# Varying an antibody Fv against a DUF559 domain protein

The surface covered by this antibody Fv was a patch of helices, loops and a little strand on a DUF559 domain-containing protein from Sphingomonadales. It mixed aromatic and aliphatic side chains with polar and charged ones.

Target sequence: MRRIPEHMTVNARALRNGQTDAERKVWQRISRYRPRFTRQLVVGPYIIDLACRAARLAIEFDGSQHLDAQAYDQRRTQFLSENGWTVLRFWNGDVMGNPDGVVEAILEKAAECLGGTHPQPLPFREGRKK

Starting Fv: VH: QVQLQESGPGLVKPSETLSLTCTVSGFTNSNDAWHWVRQAPGKGLEWLGVIDSSGNAKYNTPFTSRLTISVDTSKNQFSLKLSSVTAADTAVYYCARLFGSSFDHWGQGTLVTVSS VL: EIVLTQSPDFQSVTPKEKVTITCRASQSVFKLLHWYQQKPDQSPKLLIKHASTLESGIPSRFSGSGSGTDFTLTINSLEAEDAATYYCQQSLLLPKTFGQGTKLEIK

Here is the predicted structure of the unmutated complex.
């Protein structure tokens, strides 16, 4: 509940813009899977929205903040590909409309990248809080 | 219960701008995304673009220089403008909702003819 | 962009026969592949979503299968009212893309 960063820094606008509901919906579903997914991973000049380093899989969420982004997205994808990453990009509207289907696609792509071993969720631990 | 209805002129002169409005009624969700799809006579379906409720649009590559999609949330409407039209833009134009990754609701379609 | 190729383009069939239409994607779309029916002068109508889930109100003679790149729409006992054009569509990536269509006619 109060684990979200409620403390606003000097960059309150950046904090609000750096998180989307789409990223949150995917994270809520995928954070328990292994091999681990990581949010906001820095690779060269870019920050990957969601990554599985073991699979070298980058997941990008294409949002409303990036209306002129098609050329930028191509350069970003090209850079990641040249550096050994597989890139899977989702439009935020698709994520919001079907987050379960998107997570299934991400996990299946990760399995493909891992040679067929499908990522597995950690056992659910009822009642445990961190 | 979502209903979609296209409206706009059925005849547009070459080089002018095609302008259509989709009126949305019934239950809607803030997660809904609103799409335009067209079909030239005797041809298949061609996706044109999408807009979300915040007004952010994405366009199919061939149309990026000519197509504008906009939304008016106060009227539950979204609109399409396609500039510099030619006879190749003659088609039935559909608005559609994408829900759960599929187009579950379509408007009835409106034929737009580009002719001198 | 993801290209969807349907087969066949056209098929003339006898009522009560089984009909199979295929859709091949240029890259995996997982299960994010959907089927639509379009009758003359009508809007497309969703039949099958997520490769194999029948949309509410669609007759059970329709079924879908597949995952990844290869998908099949099956009509088990064709009815006269099933004469239409059928489209597959992928929803993994923008731009959303459709197959070229398969037209079914009744003999």
């Amino acid at each position: 509940m109060r684990r979200i960063p409620e403390h606003m820094t000097v960059n309150a606008r950046a904090l609000r813009n750096g998180q989307t509901d789409a990223e949150r919906k995917v994270w809520q579903r995928i954070s328990r899977y292994r091999p681990r997914f990581t949010r906001q991973l820095v690779v060269g000049p870019y920050i990957i929205d969601l990554a599985c380093r073991a699979a070298r899989l980058a997941i990008e969420f294409d949002g409303s903040q990036h209306l002129d982004a098609q050329a930028y997205d191509q350069r970003r994808t090209q850079f990641l590909s040249e550096n050994g990453w597989t890139v899977l990009r989702f439009w935020n509207g698709d994520v919001m409309g079907n987050p379960d289907g998107v997570v299934e696609a991400i996990l299946e792509k990760a399995a493909e990248c891992l040679g067929g071993t499908h990522p597995q969720p950690l056992p659910f631990r009822e009642g445990r809080k961190k | 219960q979502v209903q979609l209805q296209e409206s706009g002129p059925g005849l547009v002169k070459p080089s002018e701008t095609l302008s259509l409005t989709c009126t949305v009624s019934g239950f809607t969700n803030s997660n809904d995304a609103w799409h335009w799809v067209r079909q030239a006579p005797g041809k298949g379906l061609e996706w044109l673009g999408v807009i979300d409720s915040s007004g952010n649009a994405k366009y199919n590559t061939p149309f990026t220089s000519r197509l504008t999609i906009s939304v008016d949330t106060s009227k539950n409407q979204f609109s399409l403008k396609l500039s510099s039209v030619t006879a190749a833009d003659t088609a039935v134009y559909y608005c559609a909702r994408l829900f759960g990754s599929s187009f579950d609701h379509w408007g009835q379609g409106t034929l737009v003819t580009v002719s001198s | 962009e993801i290209v969807l190729t349907q087969s066949p383009d056209f098929q003339s069939v006898t009522p009560k026969e089984k009909v199979t239409i295929t859709c091949r994607a240029s890259q995996s779309v997982f299960k994010l592949l959907h089927w639509y029916q379009q009758k003359p002068d009508q809007s497309p109508k969703l039949l099958i979503k997520h490769a194999s889930t029948l949309e509410s109100g669609i007759p059970s003679r329709f079924s879908g299968s597949g995952s990844g790149t290869d998908f099949t729409l099956t009509i088990n006992s064709l009815e006269a009212e099933d004469a239409a054009t059928y489209y597959c569509q992928q929803s993994l990536l923008l731009p959303k893309t459709f197959g070229q269509g398969t037209k079914l006619e009744i003999k």

All structures and binding effects described here were computed, and none was measured. Numbering runs sequentially along each chain, and antibody residues are labelled heavy or light.

In the starting model, target W91 was surrounded by heavy A33, V50, D52 and K58 and light L94. Salt bridges joined heavy K58 to target D62 and light K96 to target D94. Each candidate was built on, and compared with, the best design so far, called the template.

## Heavy D52T

Scored against the target, heavy D52T showed a large predicted loss in affinity. The CDR-H2 aspartate had rested against target W91, whereas the candidate could not be placed reliably. Threonine removed a charge and added a branch near the backbone, either of which may have disturbed the loop.

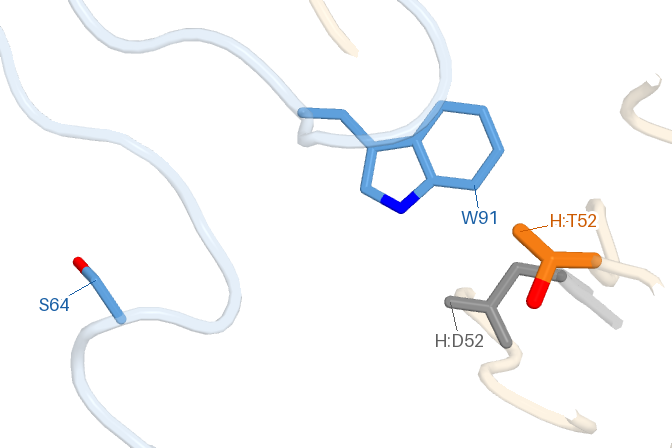
Heavy D52T is shown with the old side chain in gray, the new one in orange, and target S64 and W91 in blue. These views use one predicted model apiece and draw its polar contacts as dashes; only those that persist from model to model count as bonds in the text.

## Light F30R/H50P

Given light F30R/H50P, the candidate was expected to fall far short of the template in binding. Light F30 in CDR-L1 had lain across target A105, E108 and K109, while light H50 in CDR-L2 had grazed target N98. No dependable complex emerged. Arginine may have covered the helix poorly, or proline may have distorted its loop.

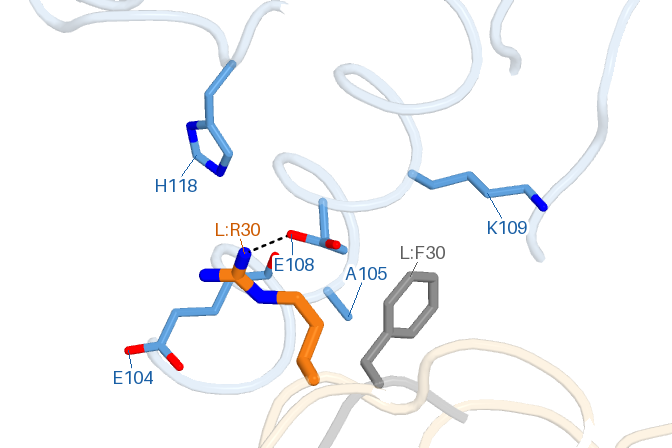
Light F30R is shown with target E104, A105, E108, K109 and H118.

## Heavy V50I

Heavy V50I appeared to impair predicted binding severely. This CDR-H2 valine had touched target W91, and with isoleucine the binding geometry became uncertain. Both residues branch at the beta carbon, which limits their orientations, so the extra methyl group may have been forced into an awkward spot.

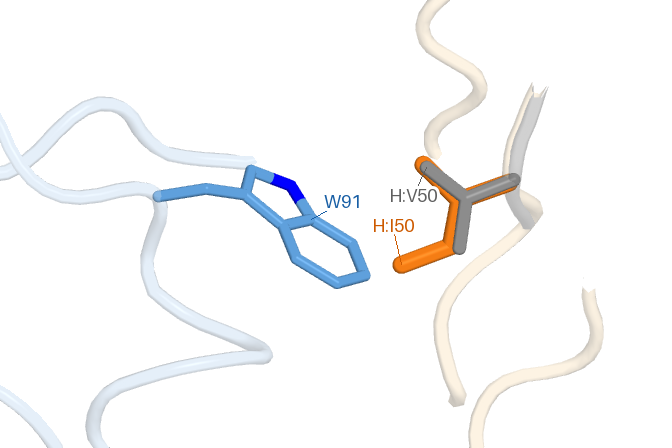
Heavy V50I is overlaid on the template's pose beside target W91.

## Heavy V50Y and light F30D

Relative to the template, heavy V50Y with light F30D made the modelled interaction much weaker. The original residues had met target W91 and the helix around target A105, respectively, and their replacements could not be located with confidence. Tyrosine may have crowded the tryptophan, and aspartate may have been repelled by target E108, but the two effects were not separated.

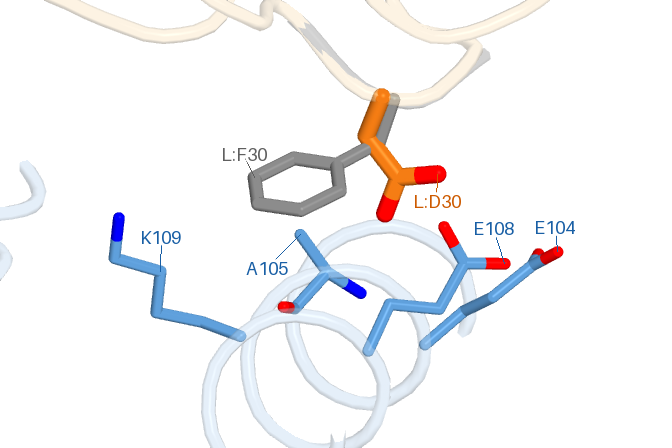
Light F30D is overlaid on the template's pose near target E104, A105, E108 and K109.

## Heavy N56T

Heavy N56T registered a loss in computed affinity. The CDR-H2 asparagine had leaned on target S64, and the candidate gave no trustworthy pose. Threonine is also polar, but its shorter, branched side chain may have been a poor substitute for the amide.

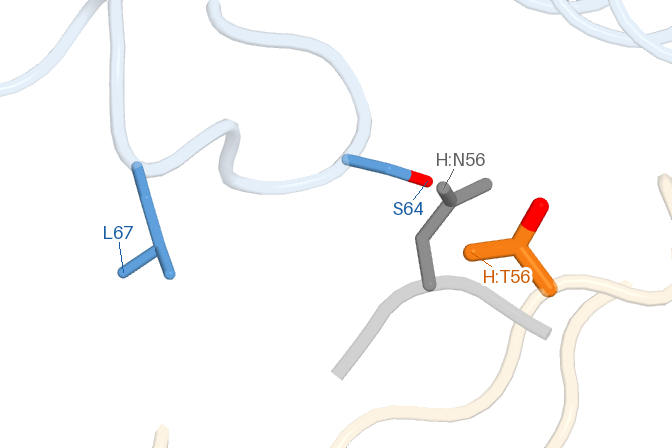
Heavy N56T is shown with target S64 and L67.

## Light K96H

With light K96H, binding was expected to lag far behind the template's. The CDR-L3 lysine had formed a salt bridge with target D94, and no reliable arrangement was found for its replacement. Histidine is shorter and mostly uncharged at neutral pH, so it probably could not sustain that pairing.

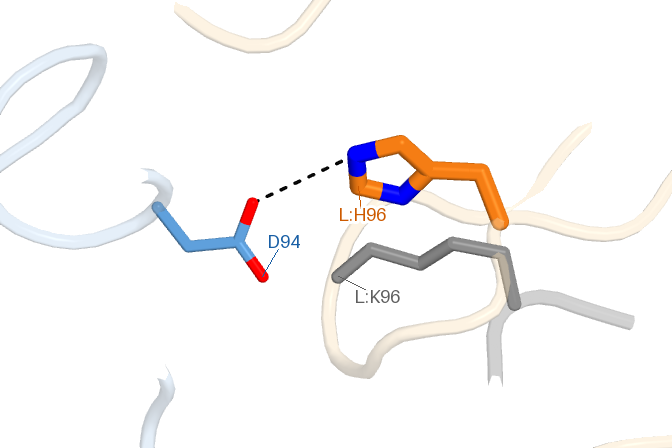
Light K96H is shown with target D94.

## Heavy N29D/A57T

Heavy N29D/A57T appeared to improve predicted binding. Heavy position 29 in CDR-H1 made no consistent target contact before or after, while heavy position 57 in CDR-H2 gained only a glancing touch on target Q65. These contacts did not explain the gain, and neither mutation could be credited alone. Both entered the template.

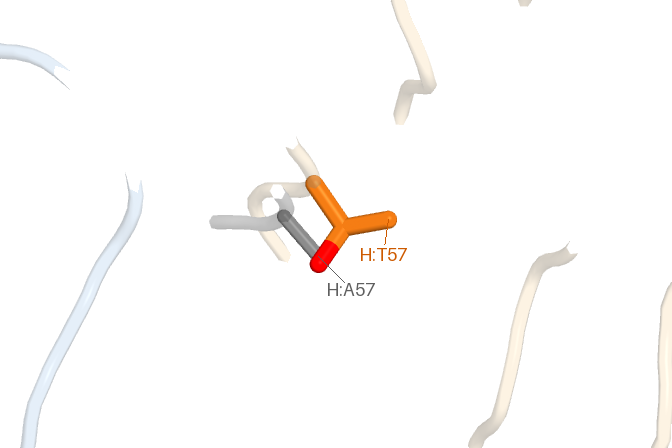
Heavy A57T is shown with no target residue close enough to draw.

## Heavy K58N

Compared with the new template, heavy K58N greatly weakened the modelled interaction. The CDR-H2 lysine had paired its charge with target D62 and also lain against target W91. Asparagine did neither, touching target Q65 instead. This suggested that the site benefited from a long, positively charged side chain.

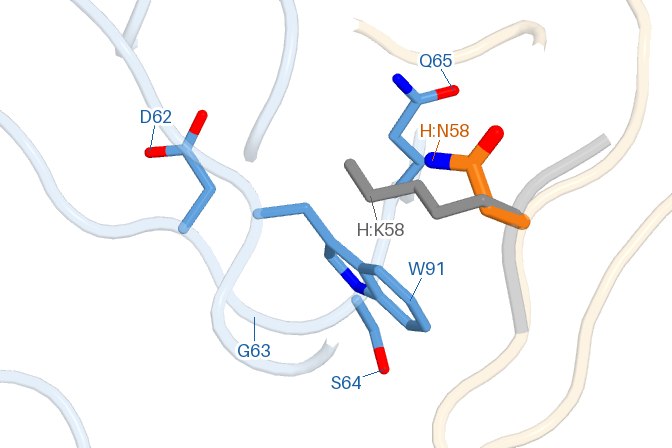
Heavy K58N is shown with target D62, G63, S64, Q65 and W91.

## Heavy D52F

The heavy D52F candidate showed a steep drop in predicted affinity. Aspartate had bordered target W91, and although phenylalanine can stack with tryptophan, no convincing complex resulted. Since both a small polar residue and a large aromatic one had fared badly here, the aspartate's particular shape or charge probably mattered.

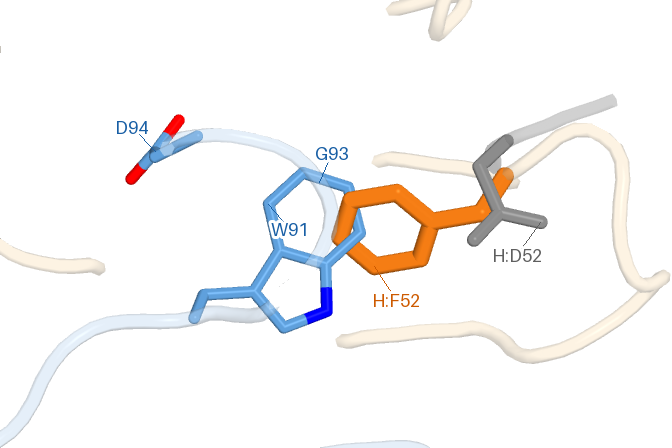
Heavy D52F is overlaid on the template's pose near target W91, G93 and D94.

## Heavy A33S

Given heavy A33S, the candidate was expected to surpass the template in binding. Serine kept the alanine's contact with target W91 while adding a hydroxyl to CDR-H1. Elsewhere, the backbones of heavy T57 and Y59 gained hydrogen bonds to target Q65. The benefit may therefore have been indirect, through a subtle settling of neighboring loops. The mutation was carried forward.

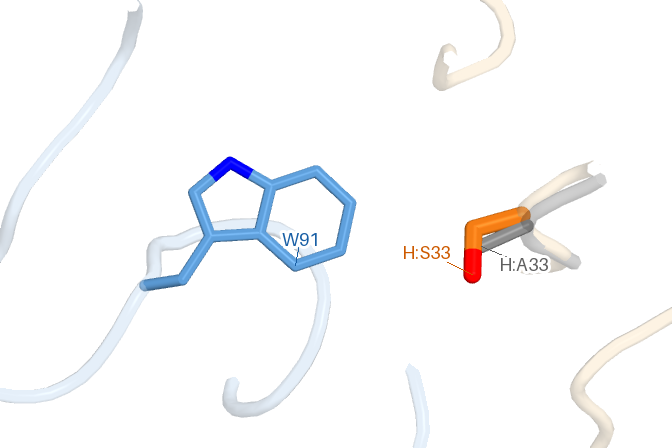
Heavy A33S is shown with target W91.

## Heavy N31Q and light F30K

Heavy N31Q with light F30K appeared to damage computed binding badly. Heavy N31 had contacted target M96, and light F30 had covered target A105, E108 and K109; the candidate's placement was unresolved. Every replacement of light F30 so far had been charged and had accompanied a large loss. That hinted at a need for nonpolar packing, although a second mutation was always present.

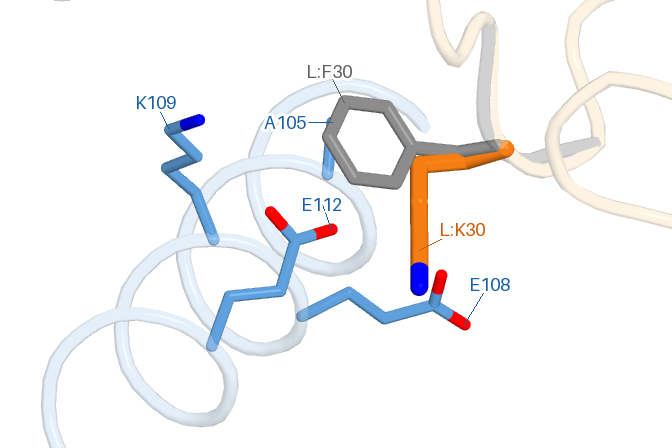
Light F30K is overlaid on the template's pose near target A105, E108, K109 and E112.

## Heavy G100N/S101H

Relative to the template, heavy G100N/S101H made the predicted interaction far weaker. In CDR-H3, heavy G100 had skimmed target G97 and N98, and heavy S101 had rested on target N98. Both new residues met target N98, and the histidine also contacted target D94 and hydrogen-bonded to its backbone. These added contacts did not account for the loss. Replacing a flexible glycine or burying larger polar groups may have carried a cost.

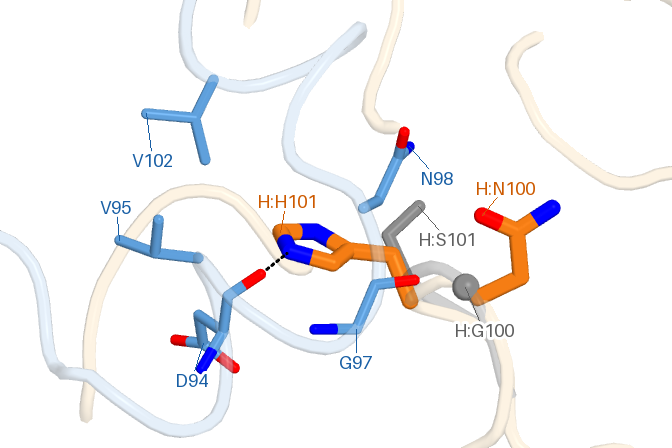
Heavy G100N/S101H is shown with target D94, V95, G97, N98 and V102.

## Light S91D/K96Y

Scored against the target, light S91D/K96Y gave a large loss in modelled affinity. In CDR-L3, light position 91 traded a faint contact with target D94 for hydrogen bonds to target N98. Light position 96 lost its salt bridge to target D94, and the tyrosine only brushed target G97 and N98.

The Fv shifted, gaining contacts through heavy L98 and light L32 and L94, but separating heavy S33 and V50 from target W91 and heavy N31 from target M96. As with light K96H, the missing salt bridge was a plausible cause, though the new aspartate may have contributed.

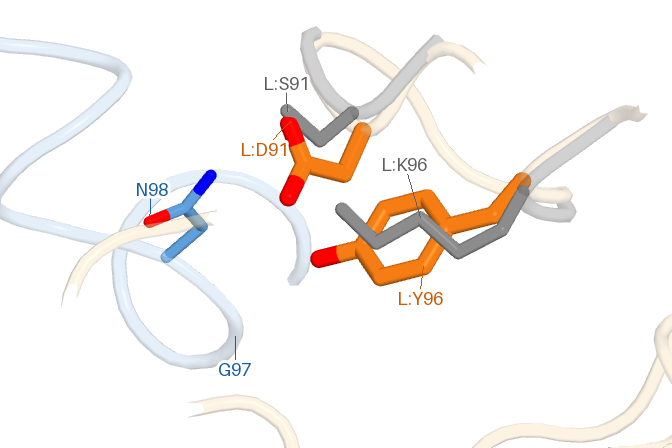
Light S91D/K96Y is shown near target G97 and N98, with the template overlaid on the new pose.

## Light L93Q

With light L93Q, the candidate was expected to bind better than the template. The CDR-L3 leucine had only just reached target R89, and the glutamine made similarly faint contact with target D94. The pose moved, however: heavy T28 gained a hydrogen bond to the backbone of target H7, and heavy S54 settled against target L15, while heavy T57 and Y59 lost their bonds to target Q65.

A polar residue may have suited this loosely contacting position, or the new pose may have fitted better, but local contacts gave no clear answer. The mutation joined the template.

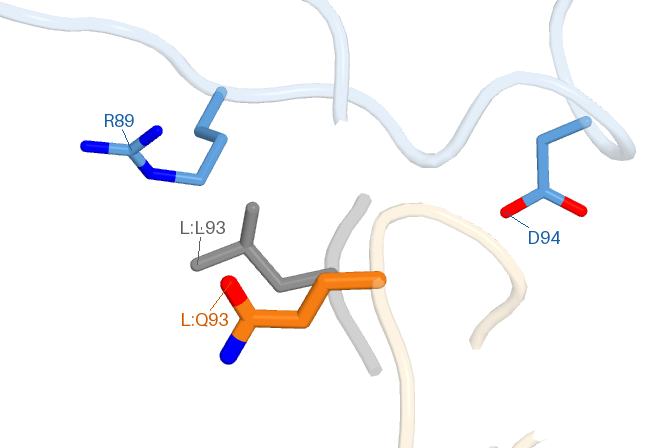
Light L93Q is shown with target R89 and D94.

## Heavy V50L

Heavy V50L appeared to have essentially no effect on predicted binding. Leucine touched target W91 as valine had. Heavy L98 gained contact with that tryptophan while heavy D52 and K58 lost theirs, and heavy S101 lost a hydrogen bond to target N98. Leucine matches isoleucine in size but branches farther out, so shape may have distinguished their outcomes, though the template had also changed between them. Valine was retained.

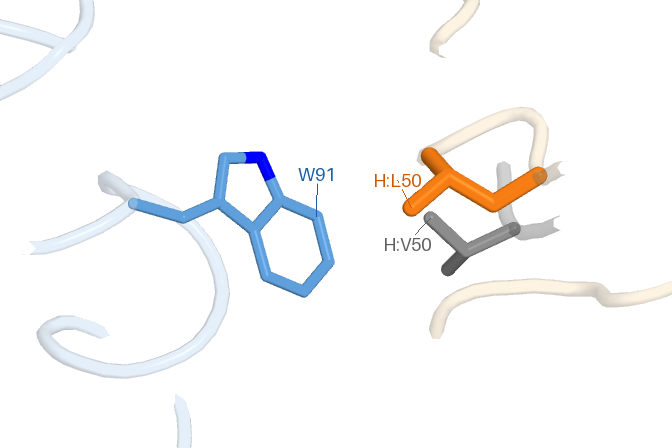
Heavy V50L is shown with target W91.

## Heavy G26K

Heavy G26K left the modelled interaction about as strong as the template's. The CDR-H1 glycine had hydrogen-bonded through its backbone to target E6, whereas lysine found no lasting partner. The pose shifted, and heavy T28 and S54 released target H7 and L15, respectively. These contacts thus seemed dispensable, and the template was unchanged.

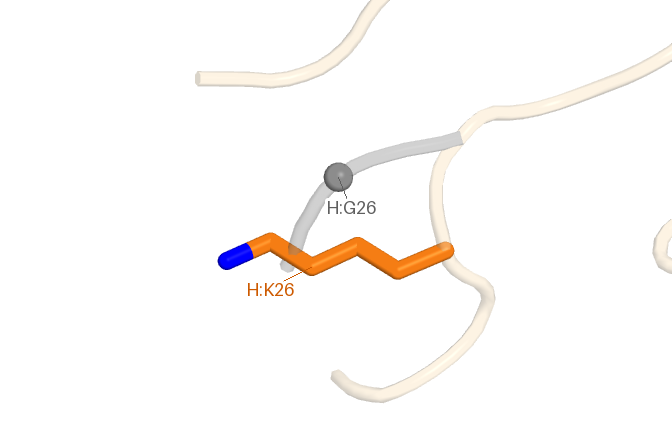
Heavy G26K is shown with the template overlaid on the new pose and no target residue near enough to draw.

## Heavy F27L and light H50L

Heavy F27L with light H50L showed no appreciable change in computed affinity. Neither residue at heavy position 27 engaged the target consistently. At light position 50, a hydrogen bond to target N98 gave way to a marginal touch, and the contacts with target H7 and L15 again disappeared. The histidine's bond was apparently not essential. Neither mutation was kept.

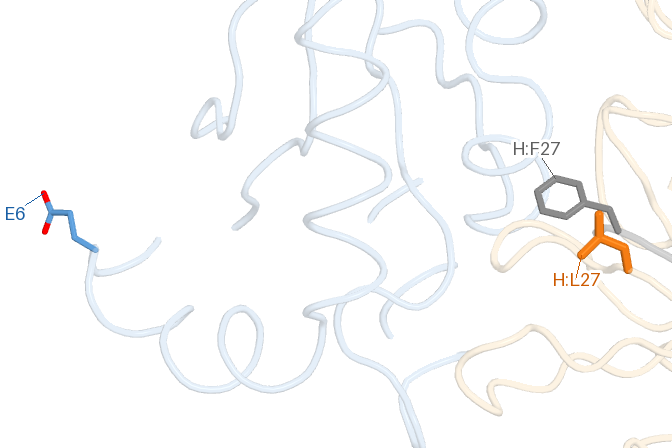
Heavy F27L is shown with target E6.

## The final design

The best design carried heavy N29D/A33S/A57T and light L93Q, and was predicted to bind far better than the starting Fv.

Final Fv: VH: QVQLQESGPGLVKPSETLSLTCTVSGFTDSNDSWHWVRQAPGKGLEWLGVIDSSGNTKYNTPFTSRLTISVDTSKNQFSLKLSSVTAADTAVYYCARLFGSSFDHWGQGTLVTVSS VL: EIVLTQSPDFQSVTPKEKVTITCRASQSVFKLLHWYQQKPDQSPKLLIKHASTLESGIPSRFSGSGSGTDFTLTINSLEAEDAATYYCQQSLQLPKTFGQGTKLEIK

Its confidently modelled interface retained both salt bridges and the cluster around target W91. The heavy chain also reached target E6, H7, T9, A14 and L15.

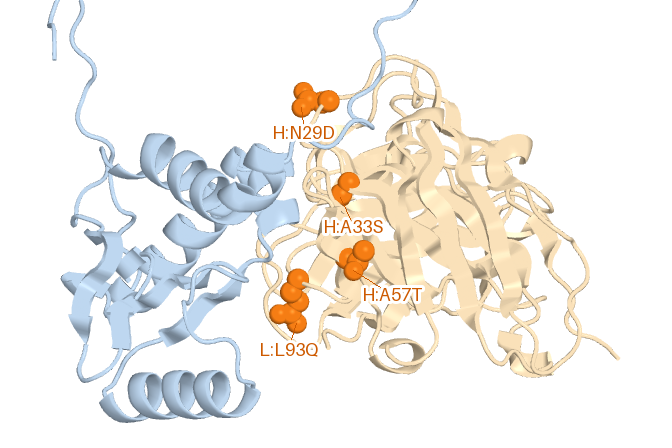
The final complex is shown with the target in pale blue, the Fv in pale orange, and the side chains of heavy N29D/A33S/A57T and light L93Q as orange spheres.

## What the target wanted from a binder

The predictions favored a closely fitted enclosure for target W91, flanked by light L94. Serine was preferred to alanine at heavy 33, valine or leucine suited heavy 50, and aspartate suited heavy 52. They also favored lysines at heavy 58 and light 96, long enough to pair with target D62 and D94.

Less certainly, because the evidence came from paired mutations, they favored phenylalanine at light 30 against the target helix, small residues at heavy 100 and 101 beside target N98, and heavy D29 together with heavy T57. Glutamine was preferred to leucine at light 93, while contacts with target E6, H7 and L15 seemed optional.

The changes to avoid were removing either lysine, replacing heavy D52, and introducing isoleucine at heavy 50 or threonine at heavy 56. Charge at light 30 and added bulk at heavy 100 and 101 were probably unfavorable too. New hydrogen bonds alone were no assurance of better predicted binding.